# Side-chain preferences of a nanobody against the plasmid maintenance system killer protein

A leucine projects from a helix of the plasmid maintenance system killer protein, and the hydrophobic side chains of a nanobody's CDR3 loop gather around it. The surrounding helical surface mixes basic and nonpolar residues, and the edge of a strand runs alongside. All binding outcomes described here are predicted from computed models of the nanobody on this target, and neither structures nor affinities are measured.

Target sequence: MEKLAKRKLTMLHLAKNIDYLRTPPGNCLEALSGNRLAQYSIRVNKQYRICFRWIKGNAFDVEIVDYHR

Starting nanobody (VHH): DVQLVESGGGLVQPGGSLRLSCAASGFTFGFSSMGWFRQAPGKEREFIGAIDDDGGIFYYADSEQGRFTISRDNSKNTLYLQMNSLRPEDTAVYYCAKIIIRIDRRLKVTFYIYWGQGTLVTVSS

Folding the sequences together gives this model.
């Protein structure tokens, strides 16, 4: 998990456009709702996703979220 | 502490090639994520590509990735950037960087980048 997460975090930190995060399709980029409204996520594995806000071409408030529980 | 010293920059004609080196010290090079960036005059610093701590390589700044190749030689603590088919728009100061990603116990993520001094590449006829 740590190695794959670090690669995705590097790409996230350096992406110029949120649409770049749709590739590869396994990222499963999605806009969130509810208490995470205005956030996005990309998939790390079946248990973890990376959540972040996208502001002026940059990712902010980046965290790893456990969807298993 | 972390020291990164780039070399190999200079004046080159369009279509030419150049190999940049980054000598690293003050950390365990073979277990570190490293990257190349560049900054053209009047523009913001731009990511070129990175090599992670187990050898995975990815490129970002140039959609035609076949012109630039990142490599490392852990026995020499050196990161390389091979640049081919250079164009005037490649003129920039090129920076070596050490990339650190910290994930705390609450799974919050912080990024740190340690920069080298830069080496100037000028592509001009």
């Amino acid at each position: 998990m740590e190695k794959l997460a670090k690669r995705k975090l590097t790409m996230l930190h350096l992406a110029k456009n949120i649409d770049y995060l749709r590739t590869p399709p396994g990222n499963c980029l999605e806009a969130l709702s509810g208490n995470r409204l205005a956030q996005y996520s990309i998939r790390v594995n079946k248990q973890y996703r990376i959540c972040f806000r996208w502001i002026k071409g940059n990712a902010f408030d980046v965290e790893i979220v456990d969807y298993h529980r | 502490d972390v020291q990164l010293v780039e070399s190999g920059g200079g004046l080159v004609q369009p279509g030419g090639s150049l190999r940049l080196s980054c000598a690293a010290s003050g950390f365990t090079f073979g277990f570190s994520s490293m990257g190349w960036f560049r900054q053209a005059p009047g523009k913001e610093r731009e990511f070129i590509g990175a090599i992670d701590d187990d050898g995975g390589i990815f490129y970002y700044a140039d959609s035609e990735q076949g012109r630039f190749t990142i490599s490392r030689d852990n026995s020499k603590n050196t990161l390389y950037l091979q640049m081919n088919s250079l164009r005037p728009e490649d003129t920039a100061v090129y920076y070596c960087a050490k990339i650190i990603i910290r994930i705390d116990r609450r799974l919050k993520v912080t990024f740190y980048i340690y920069w080298g001094q830069g080496t100037l590449v000028t592509v001009s006829s």

Numbering is sequential along each chain and follows no antibody scheme. The leucine is target L9, covered by binder I101, I103, V109 and F111. The backbones of binder L107 and V109 hydrogen-bond to the target strand at I64 and V62. In CDR2, D52 forms a salt bridge with target R7, and D54 with both K3 and R7, while framework residues F37, F47 and Y60 rest against target L14. Each trial modifies the current lead, the best design so far, which is initially this nanobody.

1. K108R leaves predicted affinity about the same. In CDR3, K108 forms a salt bridge with target E63, whereas the arginine only grazes target V62 and E63. The bridge between binder D54 and target R7 also disappears. Neither ion pair seems essential, as is often true of charges exposed to water. The swap is not kept.

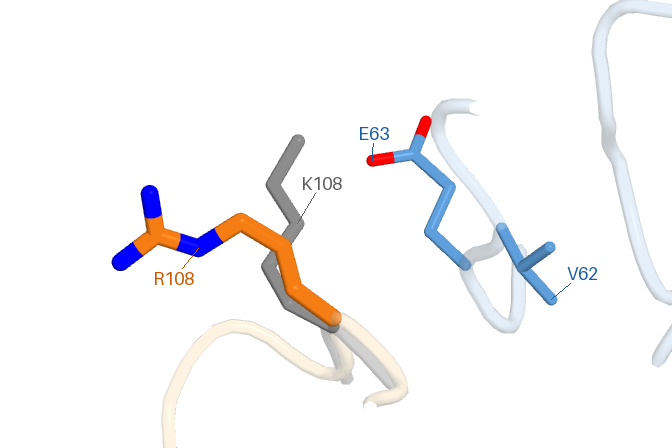
K108R beside target V62 and E63, with the old side chain in gray, the new one in orange and target residues in blue. The close-ups each come from a single predicted structure, whose polar contacts are dashed; some don't hold up in repeat predictions, and the text doesn't count them.

2. D52S is predicted to impair binding. Serine is too short and lacks the charge to reproduce the salt bridge between this CDR2 aspartate and target R7. The variant cannot be placed reliably on the target, but a reasonable inference is that CDR2, as it stands, has little negative charge to spare opposite the basic helix.

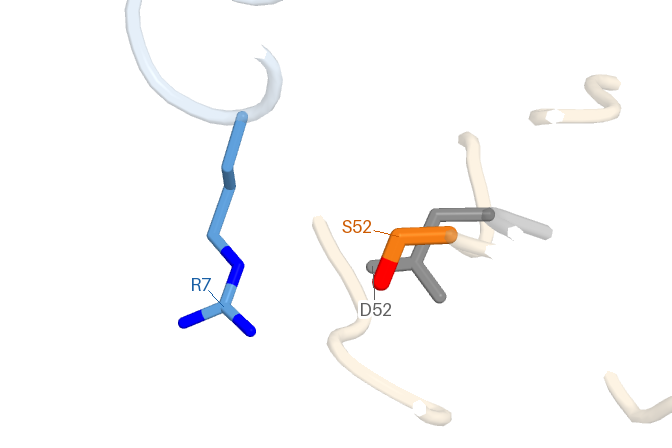
D52S shown with target R7.

3. With I103Y, predicted affinity is lower. I103 of CDR3 lies against target L9 and I64, spanning helix and strand. Tyrosine brings a broad ring and a hydroxyl that may fit poorly between these aliphatic side chains, although the model is too uncertain to show where it goes.

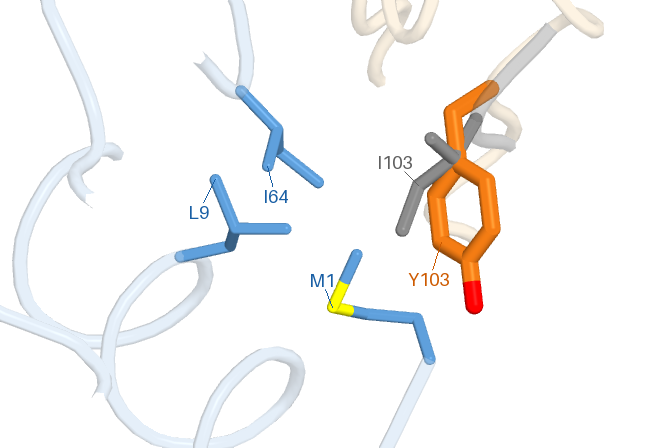
I103Y with target M1, L9 and I64.

4. I103R+F111Q is predicted to impair binding severely. Both original CDR3 residues touch target L9, with I103 also reaching target I64 and F111 reaching target H13. No dependable pose emerges for the variant. Charged and polar replacements would probably strip away much of the leucine's hydrophobic cover, but the loss cannot be divided between the two swaps.

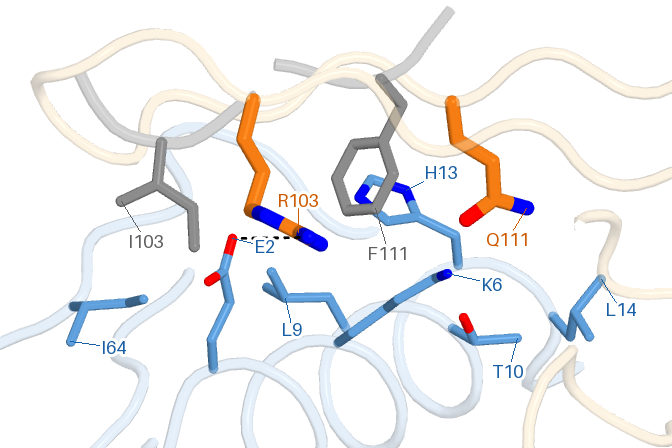
I103R+F111Q among target residues including L9, H13 and I64.

5. I103L lowers predicted affinity. Leucine matches isoleucine in size and hydrophobicity but branches one carbon farther from the backbone, and its contacts here are unresolved. Together with the tyrosine result, this suggests that the space by target L9 and I64 selects for shape, or that the loop favors a β-branched residue.

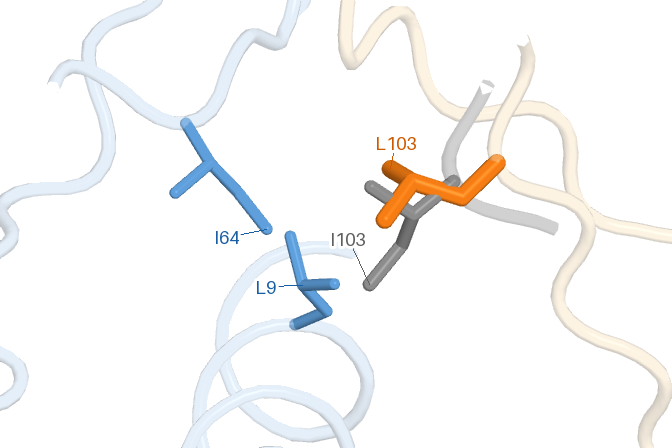
I103L next to target L9 and I64.

6. The swap I113P is predicted to impair binding. I113, near the end of CDR3, makes only glancing contact with target H13, so there is little direct interaction to lose. Proline removes a backbone hydrogen-bond donor and restricts the chain, which might distort the base of the loop. There is no trustworthy model of the variant to confirm this.

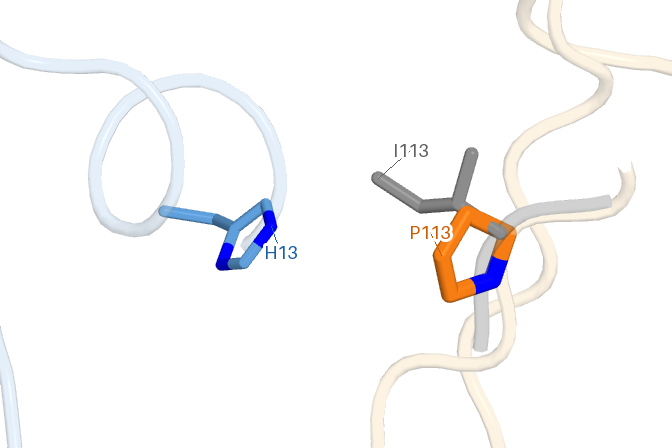
I113P and target H13.

7. For I101F+K108R, predicted affinity is lower. In the current lead, I101 fits against target K6, L9 and T10, and K108 pairs with target E63; where their replacements lie is uncertain. Because K108R alone changes little in trial 1, the phenylalanine is the likelier cause, perhaps because its ring is too bulky so close to the helix.

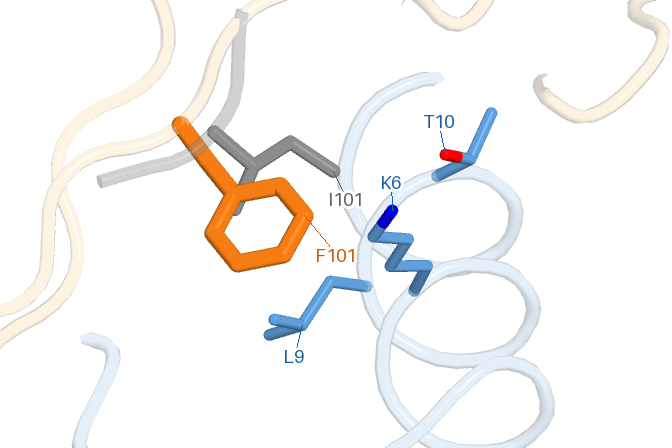
I101F facing target K6, L9 and T10.

8. D52R+V109I gives a much lower predicted affinity. The first swap puts a positive charge where binder D52 pairs with target R7. The second enlarges binder V109, which nestles among target L9, V62, E63 and I64 while hydrogen-bonding to the strand. Repulsion and crowding are both plausible, but without a reliable structure or either swap alone, they cannot be separated.

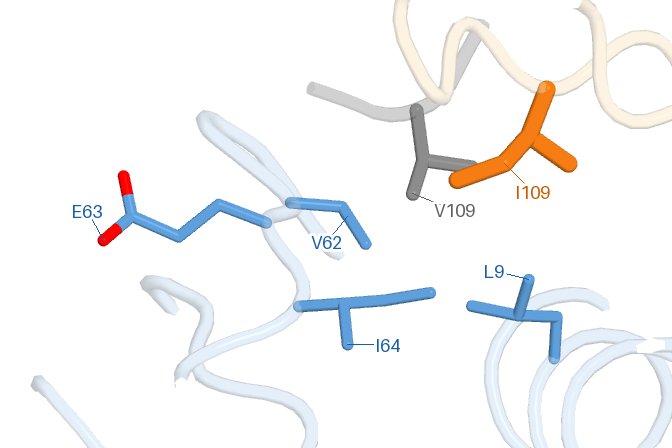
V109I with target L9, V62, E63 and I64.

9. F58E+I101V is predicted to impair binding. F58 of CDR2 covers target T10 and M11, and I101 of CDR3 meets target K6, L9 and T10. Glutamate substitutes a charge for an aromatic face, and valine shortens the side chain, so either could cost nonpolar contact. The variant's placement is unclear, and the starting nanobody remains the current lead.

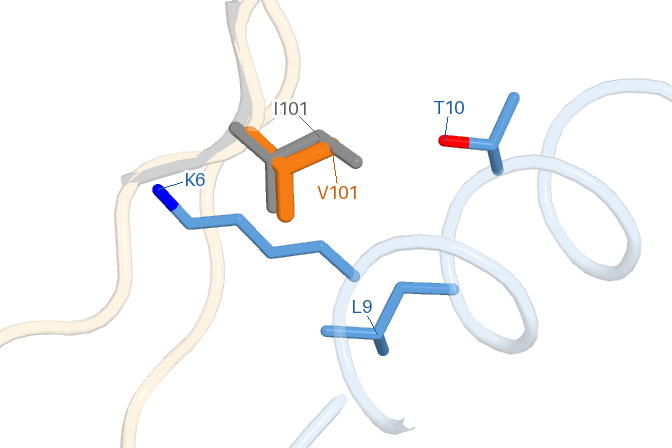
I101V alongside target K6, L9 and T10.

10. G55D is predicted to improve binding. Neither glycine nor aspartate at this CDR2 position holds a steady contact with the target in this comparison. Elsewhere, binder F31 settles against target K6, while binder D54 loses its salt bridges to target K3 and R7. These changes do not clearly explain the gain, though extra negative charge may suit the basic helix at longer range. The variant becomes the current lead.

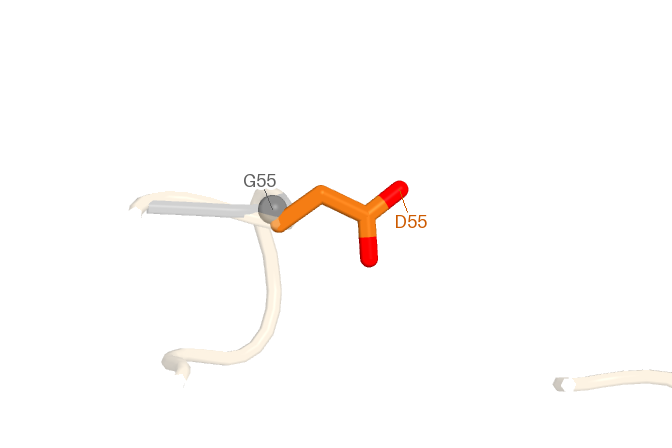
G55D, with no target residue near enough to be drawn.

11. With F31H, predicted affinity is far lower. F31 in CDR1 lies against target K6, whereas the histidine finds no lasting contact. A lysine offers a run of methylene groups beneath its charge, and the smaller, more polar ring may cover them poorly. The current lead retains phenylalanine.

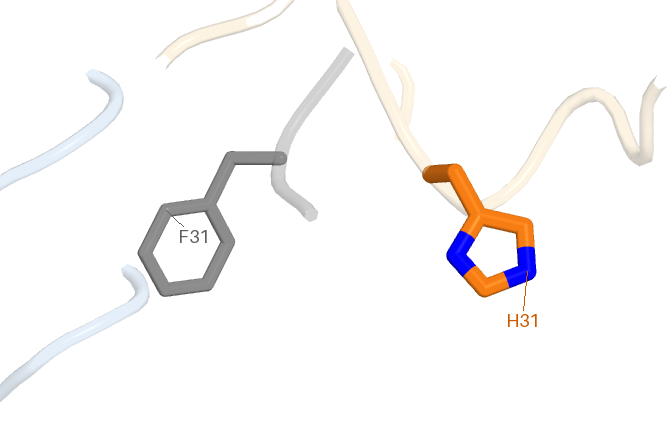
F31H with the old binder laid onto the new pose and no target residue close enough to be drawn.

12. I57F+K108R raises predicted affinity. I57 of CDR2 has no consistent partner, but phenylalanine reaches target R7 and M11, both well suited to lying against an aromatic ring. Binder R108 again gives up the salt bridge to target E63 and only skims the strand. Binder S32 gains a backbone hydrogen bond to target K6, binder D52 meets the same lysine, and binder Y59 contacts target R7. Since K108R alone is neutral on the starting nanobody, I57F probably supplies the gain. Both swaps pass into the current lead.

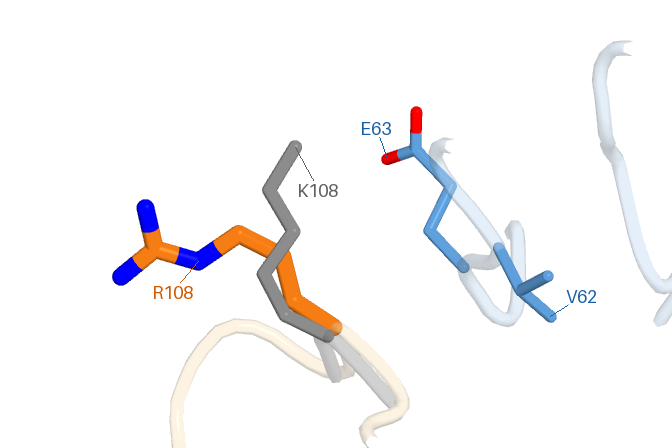
K108R shown near target V62 and E63.

13. I113D is predicted to improve binding. Where isoleucine merely brushes target H13, aspartate sits against the imidazole ring and forms a hydrogen bond with it. A short hydrogen-bond acceptor appears to suit this part of the site, and unlike the proline of trial 6 it preserves an ordinary backbone. The swap is carried forward.

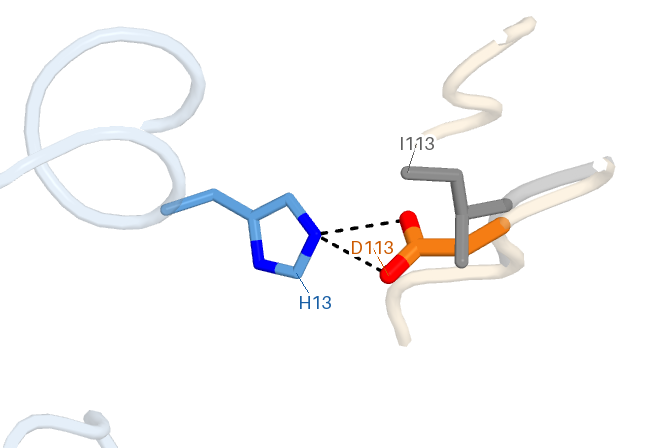
I113D and target H13.

14. Predicted affinity is essentially unchanged by L107G. The CDR3 leucine touches target I64 with its side chain and also forms a backbone-to-backbone hydrogen bond with it. Glycine loses the packing but retains the bond, which suggests that this position contributes mainly through its backbone. The current lead keeps leucine.

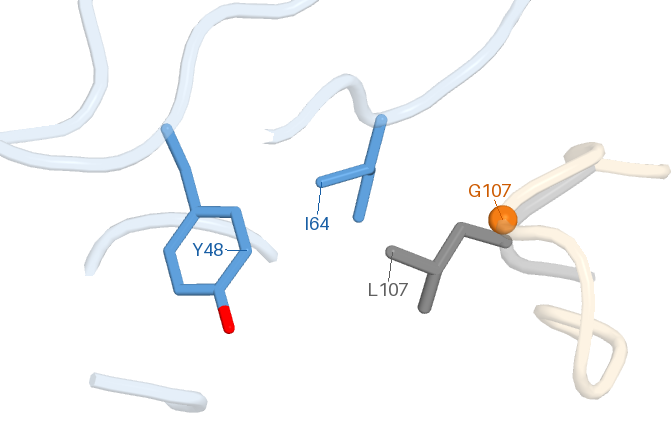
L107G with target Y48 and I64.

15. D52S, made on the current lead, has little effect on predicted affinity. Binder D52 now lies against target K6 and forms a salt bridge with it, while serine has no stable contact. Binder S32 and D54 also lose their bonds to that lysine, and binder F31 leaves target E2. The contacts do not explain why these losses are tolerated when the same swap is costly in trial 2. Possibly the swaps adopted since, including the extra acid at position 55, make D52 dispensable. The serine is not adopted.

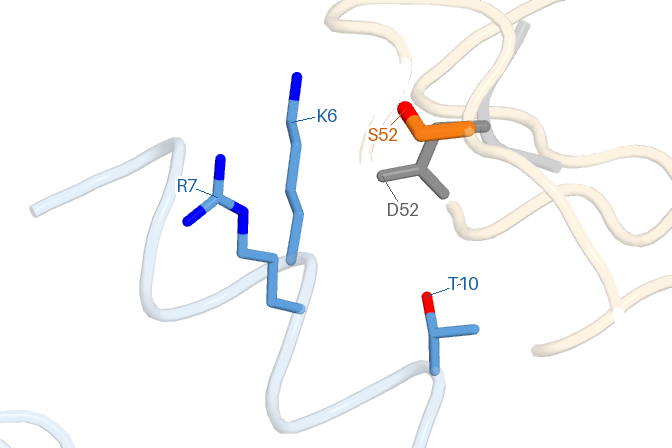
D52S with target K6, R7 and T10.

16. F31I+I101L leaves predicted binding about level. Binder I31 keeps the contact with target K6 but not E2, and binder L101 keeps target L9 but not T10. The hydrogen bond from binder S32 to target K6 goes too, as does the contact of binder F111 with target V62. Both positions stay nonpolar and retain a partner, which may be sufficient, although neither swap is tested alone. The current lead is unchanged.

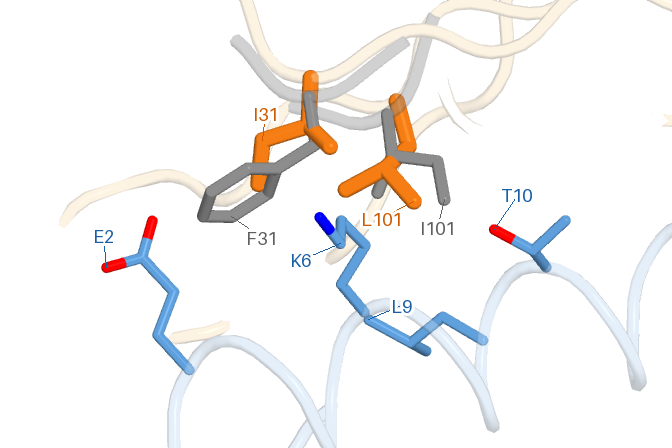
F31I+I101L with target E2, K6, L9 and T10.

The best design of the series is that of trial 13, which carries G55D+I57F+K108R+I113D. Its predicted affinity is far higher than that of the starting nanobody, and its interface is modeled with confidence. In this complex, binder D55 forms salt bridges with target K3 and R7, and binder Y59 lies along target R7, T10, M11 and L14. Binder F58 and Y60 are no longer among the main contacts.

Final sequence: DVQLVESGGGLVQPGGSLRLSCAASGFTFGFSSMGWFRQAPGKEREFIGAIDDDDGFFYYADSEQGRFTISRDNSKNTLYLQMNSLRPEDTAVYYCAKIIIRIDRRLRVTFYDYWGQGTLVTVSS

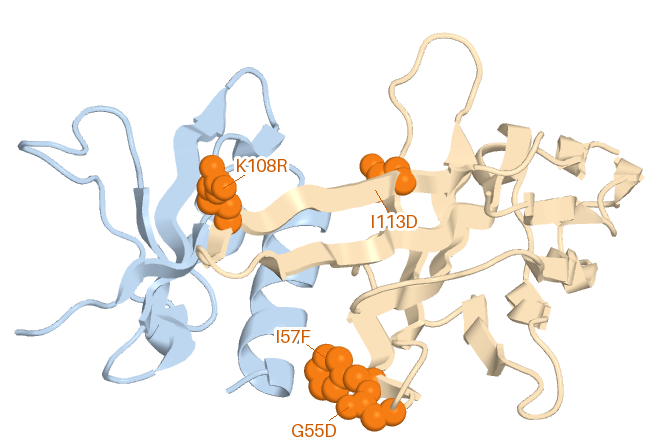
The whole final complex, with the target in pale blue, the binder in pale orange and the side chains that differ from the start as orange spheres.

Against this target, the predictions favor a closely fitted hydrophobic cover for L9, supplied by binder I101, I103, V109 and F111. Isoleucine is preferred at 103 over every alternative tried, while 101 accepts leucine in the one pairing examined. Binder positions 107 and 109 hold the target strand through their backbones, and the side chain at 107 and the salt bridge at 108 appear to matter little. Binder F37, F47, Y59 and I99 extend the nonpolar surface over target L14.

Around this core, the predictions favor an acidic CDR2 facing target K3, K6 and R7, and an aromatic ring at binder position 57 against target R7 and M11. They also favor a nonpolar residue at binder position 31 beside target K6, and aspartate at 113 to hydrogen-bond with target H13. The binder swaps to avoid are histidine at 31, proline at 113, tyrosine or leucine at 103, and loss of the acid at 52 from the starting interface. On the less direct evidence of paired swaps, the predictions also disfavor a positive charge at 52, a bulky ring at 101, and polar or charged side chains in the cluster around target L9.